The target is a CYTH domain-containing protein from Candidatus Saccharibacteria. Its binding site spans strands, loops and helices, and the binder is a 73-residue helical minibinder. All structures and binding effects described here are computed, not measured.

Target sequence: MKEENMAIEIEGRIPNINPEEVKAKLLAIGAKPLGFYNFRRYVFDPAIGAPHRWLRLRTDGNKTTLTFKEISNDSFSGTEEWEVEVSDFETTLKILENTGIKHRSYQENTRDEYEYHGAKLSIDHWPKLGYLLEIEVEKEEDIYEVTSKLGFKPQDVISTDFASLYRNIGIDVNKCEIMKF

Starting binder sequence: SLADLPEDERLPEIGRRLREAAPPARRRVRRSPAARGLSPRERRARIYDSAARDLGLSREDIFAYLIYRNRFG

This is the structural model for those sequences.
Amino acid sequence: MKEENMAIEIEGRIPNINPEEVKAKLLAIGAKPLGFYNFRRYVFDPAIGAPHRWLRLRTDGNKTTLTFKEISNDSFSGTEEWEVEVSDFETTLKILENTGIKHRSYQENTRDEYEYHGAKLSIDHWPKLGYLLEIEVEKEEDIYEVTSKLGFKPQDVISTDFASLYRNIGIDVNKCEIMKF
Amino acid sequence: SLADLPEDERLPEIGRRLREAAPPARRRVRRSPAARGLSPRERRARIYDSAARDLGLSREDIFAYLIYRNRFG
């Protein structure tokens, strides 16, 4: 059992950003670039009739992770995650599929990641959605302090999930087997 | 009313109501400790239960919505 170093991650996002403008502002306020990542992933349903439990195999070409995710009856505002790093994306994919665990979707996105005074910020690009600023902080007030330094107003920050964001542009991602560039 | 909506519109409407009632930031529980009082998970559940009651949402509605919102990504 892992004793946790408790950190409540608080998320907000700003859709429809200009990535070059936001990157310039991040650098101007002294945010530290952490890297640019080309993510791709397979998502699996390991058990029939259990839509609240799924697997994700994700890579950026250098690091590959296998994650089990679960929404429990008493986890109404988030997911529980168990994650391990694995040495090879394609081999792990073959292991899972040869054991009868089949993927339901393949997805891609990019992330240009920064850190600023304990906040994590990323410029994320998702197929058909364009660019979004993702903000992760430890305290709610820090979201608005950081985003105001980037020239955003409080009402620009949303918590809308990706399924709803895609639905707003006419796409049902839960029926989509492939979401790539 | 949720029952008056087409099936494919119910989950997005639940999400819309929850977002309007709650702050735009959401909490994620990782490495969830319960060192004192309620765990972050338990506190979050109580916040959602309270907001859901005010919005006419059942626990089942919220659970279905959380599944809908989190299976992509």
């Amino acid at each position: 059992m892992k004793e946790e170093n408790m950190a409540i991650e608080i998320e907000g996002r700003i859709p429809n950003i200009n990535p070059e403008e936001v990157k310039a502002k991040l650098l101007a306020i002294g945010a530290k670039p952490l890297g640019f990542y080309n993510f791709r992933r397979y998502v699996f349903d390991p058990a029939i009739g259990a839509p609240h439990r799924w697997l994700r195999l994700r890579t950026d070409g250098n690091k590959t992770t296998l994650t089990f995710k679960e929404i429990s009856n008493d986890s109404f505002s988030g997911t529980e995650e168990w994650e391990v790093e694995v040495s090879d994306f394609e081999t792990t994919l073959k292991i899972l599929e040869n054991t009868g665990i089949k993927h339901r979707s393949y997805q891609e996105n990019t992330r240009d990641e920064y850190e600023y005074h304990g906040a994590k910020l990323s410029i994320d690009h998702w197929p058909k959605l364009g660019y979004l600023l993702e903000i992760e902080v430890e305290k709610e007030e820090d979201i608005y302090e950081v985003t105001s330094k980037l020239g955003f107003k409080p009402q620009d920050v949303i918590s809308t999930d990706f399924a709803s964001l895609y639905r707003n542009i006419g796409i049902d991602v839960n029926k989509c087997e492939i979401m790539k560039f | 009313s949720l029952a008056d909506l087409p099936e494919d519109e119910r989950l997005p409407e639940i999400g819309r109501r929850l977002r309007e009632a709650a702050p735009p930031a959401r909490r994620r529980v990782r490495r969830s400790p319960a060192a004192r009082g309620l765990s972050p998970r338990e506190r979050r559940a109580r916040i959602y239960d309270s907001a859901a009651r005010d919005l006419g949402l059942s626990r089942e509605d919220i659970f279905a919505y959380l599944i809908y919102r989190n299976r992509f990504g």

Trial 1 introduces R31E+N70D in binder helices 1 and 3. The starting design cannot be placed reliably on the target, so the original contacts are unknown. Computed against that design, the pair is positive for binding and is carried forward. D70 lies against target W54 and hydrogen-bonds to target T79, while E31 makes no stable contact. D70 may help fix the pose, although neither substitution is tested alone.

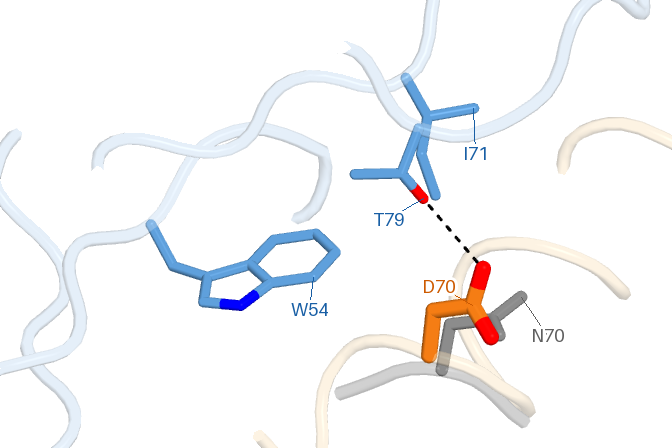
N70D near target W54, I71 and T79, with the old side chain gray, the new one orange and target residues blue. These views use one predicted model apiece and draw its polar contacts as dashes; some don't hold up in repeat predictions, and the text doesn't count them.

Trial 2 makes P40D in helix 2, where the proline has no lasting target contact. Compared with the running best, it produces roughly equivalent predicted binding and is not kept. D40 only grazes target M6 and A7, and binder R41 loses its salt bridge to target E80. The position appears peripheral.

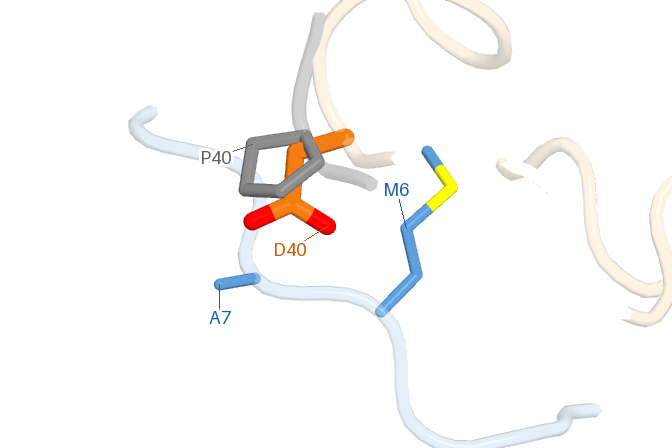
P40D near target M6 and A7.

Trial 3 combines R44G+E60L. R44 in helix 2 brushes target F76 and S77, while E60 in helix 3 has no stable partner. The variant is predicted to underperform the running best by a wide margin and is discarded. No reliable pose remains. Glycine may destabilize helix 2, and leucine may leave a nonpolar group exposed, but their effects cannot be separated.

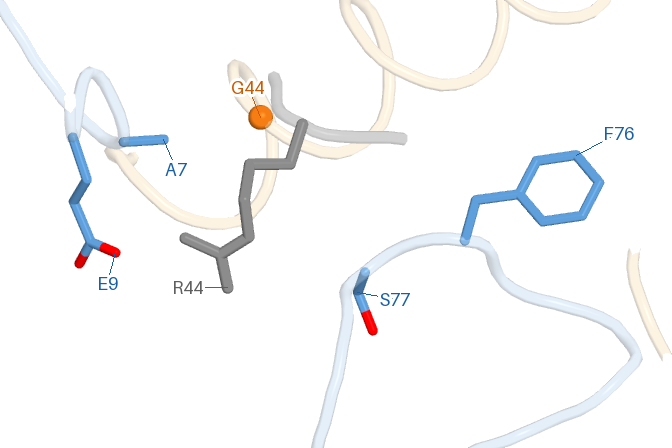
R44G laid onto the earlier design's pose, with target A7, E9, F76 and S77.

Trial 4 makes G73I at the C-terminus, where the glycine backbone hydrogen-bonds to target R56 and K69. With this substitution, engagement is expected to be enhanced, and it joins the running best. I73 retains the bond to target K69 and packs against target R41 and W126, while binder F72 gains contact with target F162. A nonpolar side chain probably fills space that glycine leaves empty.

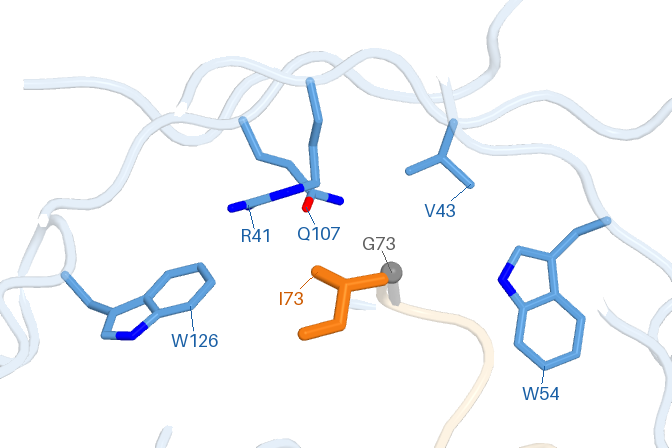
G73I among target R41, V43, W54, Q107 and W126.

Trial 5 tests L38V+R41E. Loop residue L38 has no stable target contact, whereas binder R41 in helix 2 hydrogen-bonds to target S77 and forms a salt bridge with target E80. If both substitutions are made, the binder is predicted to bind worse, so they are dropped. Neither new residue holds a contact, and the pose shifts. Placing an acid near target E80 plausibly turns attraction into repulsion.

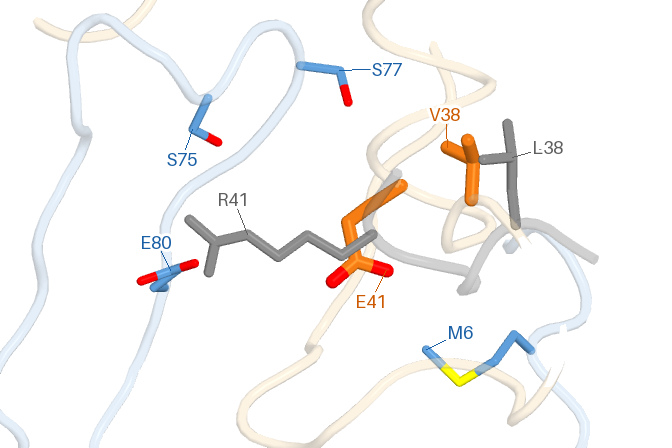
L38V+R41E with target M6, S75, S77 and E80.

Trial 6 introduces Y48R+Y68W. Y48 in helix 2 rests on target F76, and Y68 in helix 3 touches target A163 and hydrogen-bonds to target S164 and N174. Versus the running best, the pair binds better in the model and is retained. R48 hydrogen-bonds to the target F76 backbone. W68 packs against target A163 and S164, keeping the backbone bond to target N174. The new polar contact, the broader ring or both could be responsible.

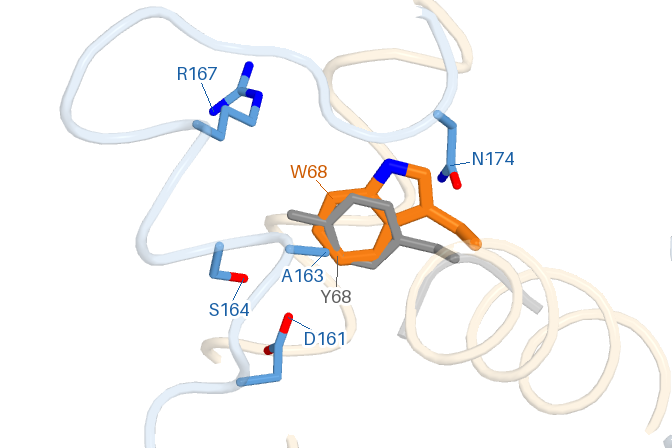
Y68W with target D161, A163, S164, R167 and N174.

Trial 7 places F63I+R71L in helix 3. F63 contacts target H52, I71, S72 and N73. Binder R71 forms a salt bridge with target D45, hydrogen-bonds to target P51 and R104, and lies against target W54 and N174. The computed effect relative to the running best is strongly negative, and the pair is rejected. The pose moves, I63 keeps only target H52 and I71, and L71 touches only target V43. Lost aromatic surface and lost polar anchoring probably both matter.

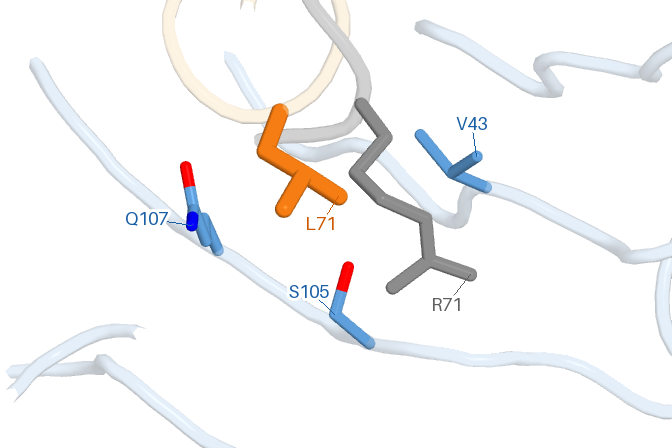
R71L with the old binder laid onto the new pose, beside target V43, S105 and Q107.

Trial 8 makes D8L+G37M. D8 in helix 1 forms a backbone hydrogen bond with target R167, and loop residue G37 has no regular partner. Compared with the running best, the pair produces much looser predicted binding and is set aside. L8 merely skims target R167, M37 finds no partner, and binder R26 loses its salt bridge to target E140. Helix 1 may sit differently, but the contacts do not fully explain so large an effect.

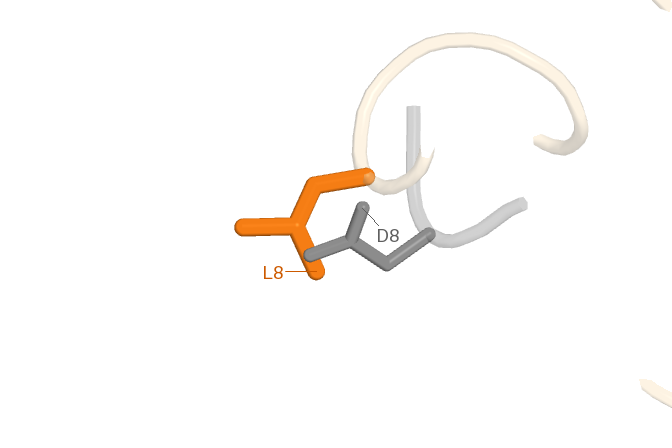
D8L, with no target residue close enough to be drawn.

Trial 9 tests R19F+R41F. R19 in helix 1 touches target S159 and T160 and pairs with target D161, while binder R41 touches target S77 and pairs with target E80. This set is predicted to underperform the running best and is not adopted. F19 meets target S159, and F41 meets target S77 and G78. The rings presumably fail to make up for the lost salt bridges on these acidic patches.

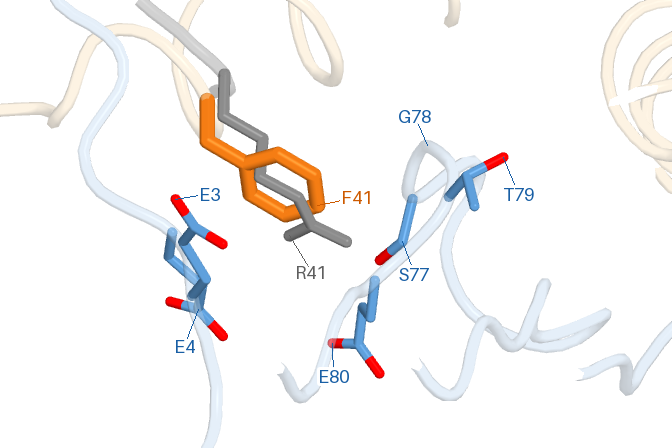
R41F with target E3, E4, S77, G78, T79 and E80.

Trial 10 makes R44K in helix 2, where the arginine now lightly touches target I8 and E9. Engagement is expected to be about preserved, and the running best stands. K44 forms a salt bridge with target E11. Such a pair at the rim may gain little over contact with water.

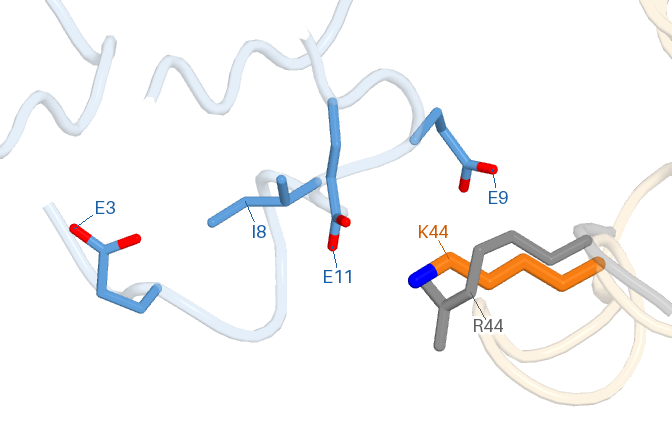
R44K with target E3, I8, E9 and E11.

Trial 11 makes R19N, replacing the helix 1 arginine that contacts target S159, T160 and D161. The binder is predicted to bind about as well as the running best, which remains in place. N19 hydrogen-bonds to the target S159 backbone, and helix 2 gains contacts with target F76 and G78. The salt bridge to target D161 thus seems replaceable, which points tentatively to R41F as the liability in trial 9.

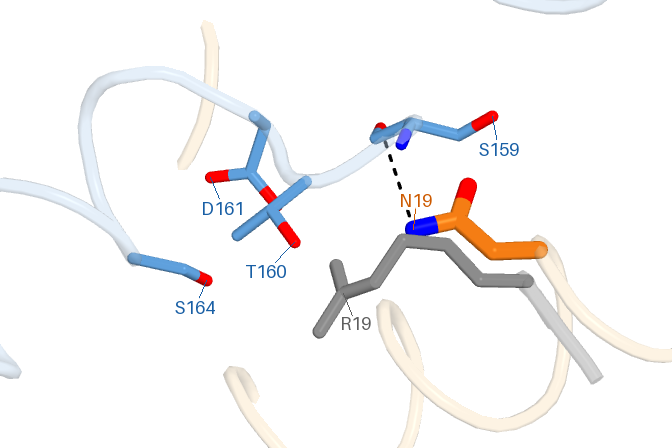
R19N beside target S159, T160, D161 and S164.

Trial 12 combines R19K+D49Q. R19 has the same partners as before, and D49 in helix 2 lies against target F76. Versus the running best, the pair is modelled to bind better and is carried forward. K19 keeps target S159 and the salt bridge to target D161, while Q49 stays on target F76. Binder R41, R48 and Y65 gain contacts with target G78, F76 and D161, respectively. Since the substituted positions acquire no new partners, the benefit may come from subtle repacking, and neither can be credited alone.

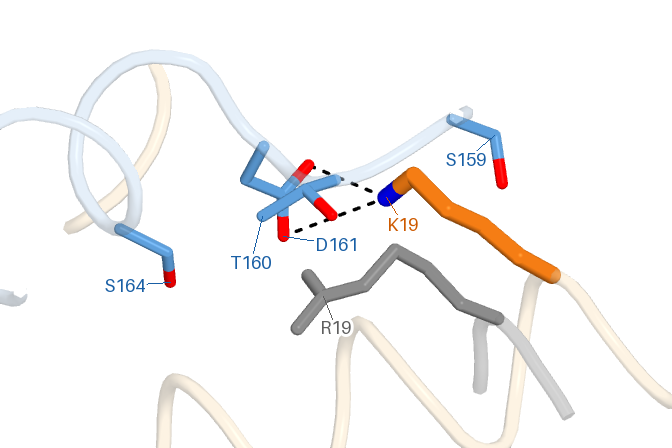
R19K beside target S159, T160, D161 and S164.

Trial 13 swaps the terminal residues through F72I+I73F. F72 contacts target Q107, W126, F162, V173, N174 and M179, and I73 packs against target R41 and W126. Computed against the running best, the swap is essentially flat for binding and is not kept. I72 meets target A163 and V173, while F73 takes over target Q107, W126 and F162. This largely nonpolar pocket apparently accepts a ring from either position.

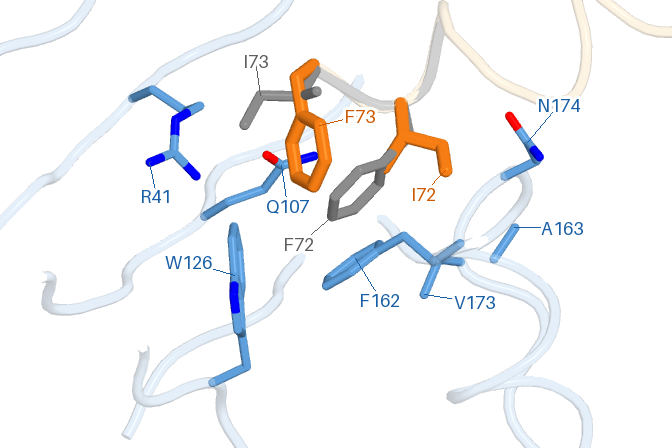
F72I+I73F among target R41, Q107, W126, F162, A163, V173 and N174.

Trial 14 places A45R+Q49E in helix 2, where both original residues touch target F76 and A45 also touches target S77. The pair produces predicted binding similar to that of the running best and is left out. Those contacts persist, and R45 adds a salt bridge to target D74. That bridge may be worth little, or a cost of E49 may offset it.

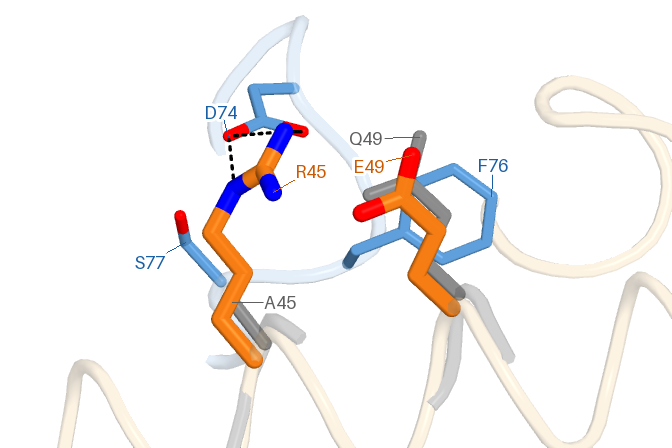
A45R+Q49E with target D74, F76 and S77.

Trial 15 makes R59K+W68P in helix 3. R59 touches target D74, and W68 covers target D161 and A163. The variant is predicted to fall far short of the running best and is discarded. K59 contacts target D74 and F76, but P68 keeps only the backbone bond to target N174, and binder K19 and Y65 lose their polar links to target D161. Proline is the likelier cause, since it removes the ring and tends to distort helices.

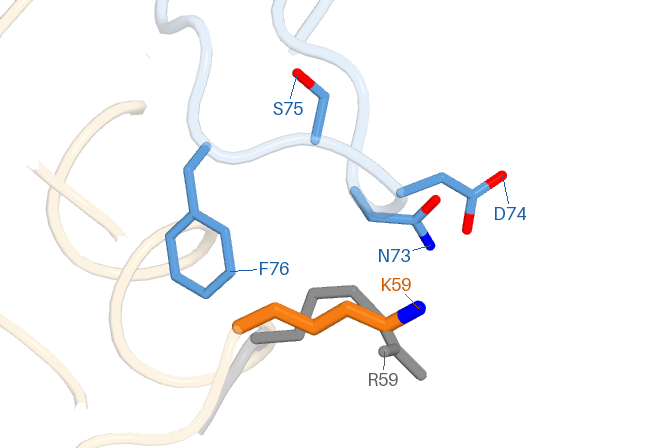
R59K with target N73, D74, S75 and F76.

Trial 16 tests K19Y+R71V. K19 in helix 1 pairs with target D161, while R71 in helix 3 pairs with target D45 and contacts target P51, W54, R104 and N174. Engagement is expected to be impaired, so the running best is unchanged. Y19 touches target S159, and V71 retains only target W54 and a backbone bond to target R104. Because position 19 tolerates neutral asparagine, losing R71 is the more probable cause, although an aromatic residue at 19 may also contribute.

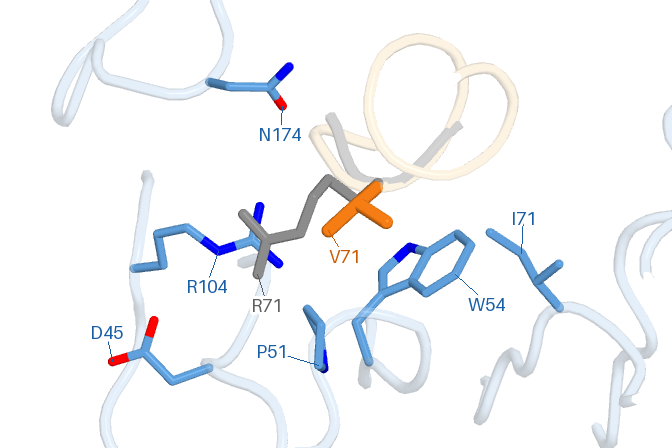
R71V with target D45, P51, W54, I71, R104 and N174.

The best design overall comes from trial 12 and carries R19K+R31E+Y48R+D49Q+Y68W+N70D+G73I. It has a confidently modelled interface and is predicted to bind far better than the starting design.

Final binder sequence: SLADLPEDERLPEIGRRLKEAAPPARRRVRESPAARGLSPRERRARIRQSAARDLGLSREDIFAYLIWRDRFI

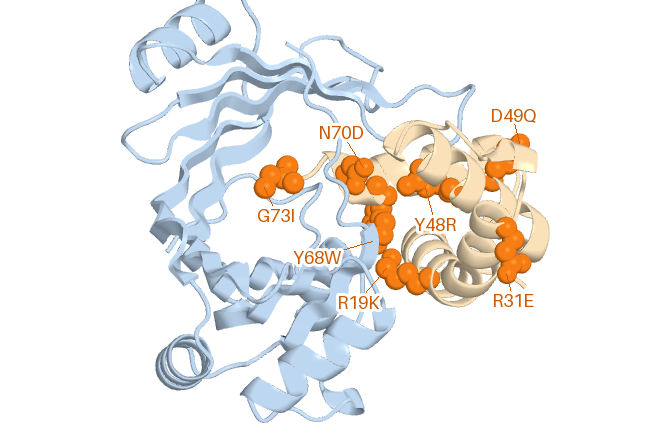
The final complex, with the target pale blue, the binder pale orange and side chains that differ from the start as orange spheres.

The predictions favor a binder anchored by helix 3 and its short tail. The favored designs have aromatic residues at binder position 63, against target H52 and I71, and at 68, against target A163. They place aspartate at 70 beside target W54 and T79, and arginine at 71 to reach target D45. Binder positions 72 and 73 suit bulky nonpolar side chains near target W126 and F162, with phenylalanine and isoleucine accepted in either order.

Outside this anchor, the predictions favor helix 2 packed around target F76, with arginine at binder position 41 facing target E80, and a polar or basic residue at 19 near target S159 and D161. Extra salt bridges from binder positions 44 and 45 bring no evident gain. The changes to avoid, all inferred from paired substitutions, are glycine at 44 or proline at 68 within the helices, acidic or aromatic residues at 41, aliphatic residues at 63 or 71, and the combination D8L+G37M.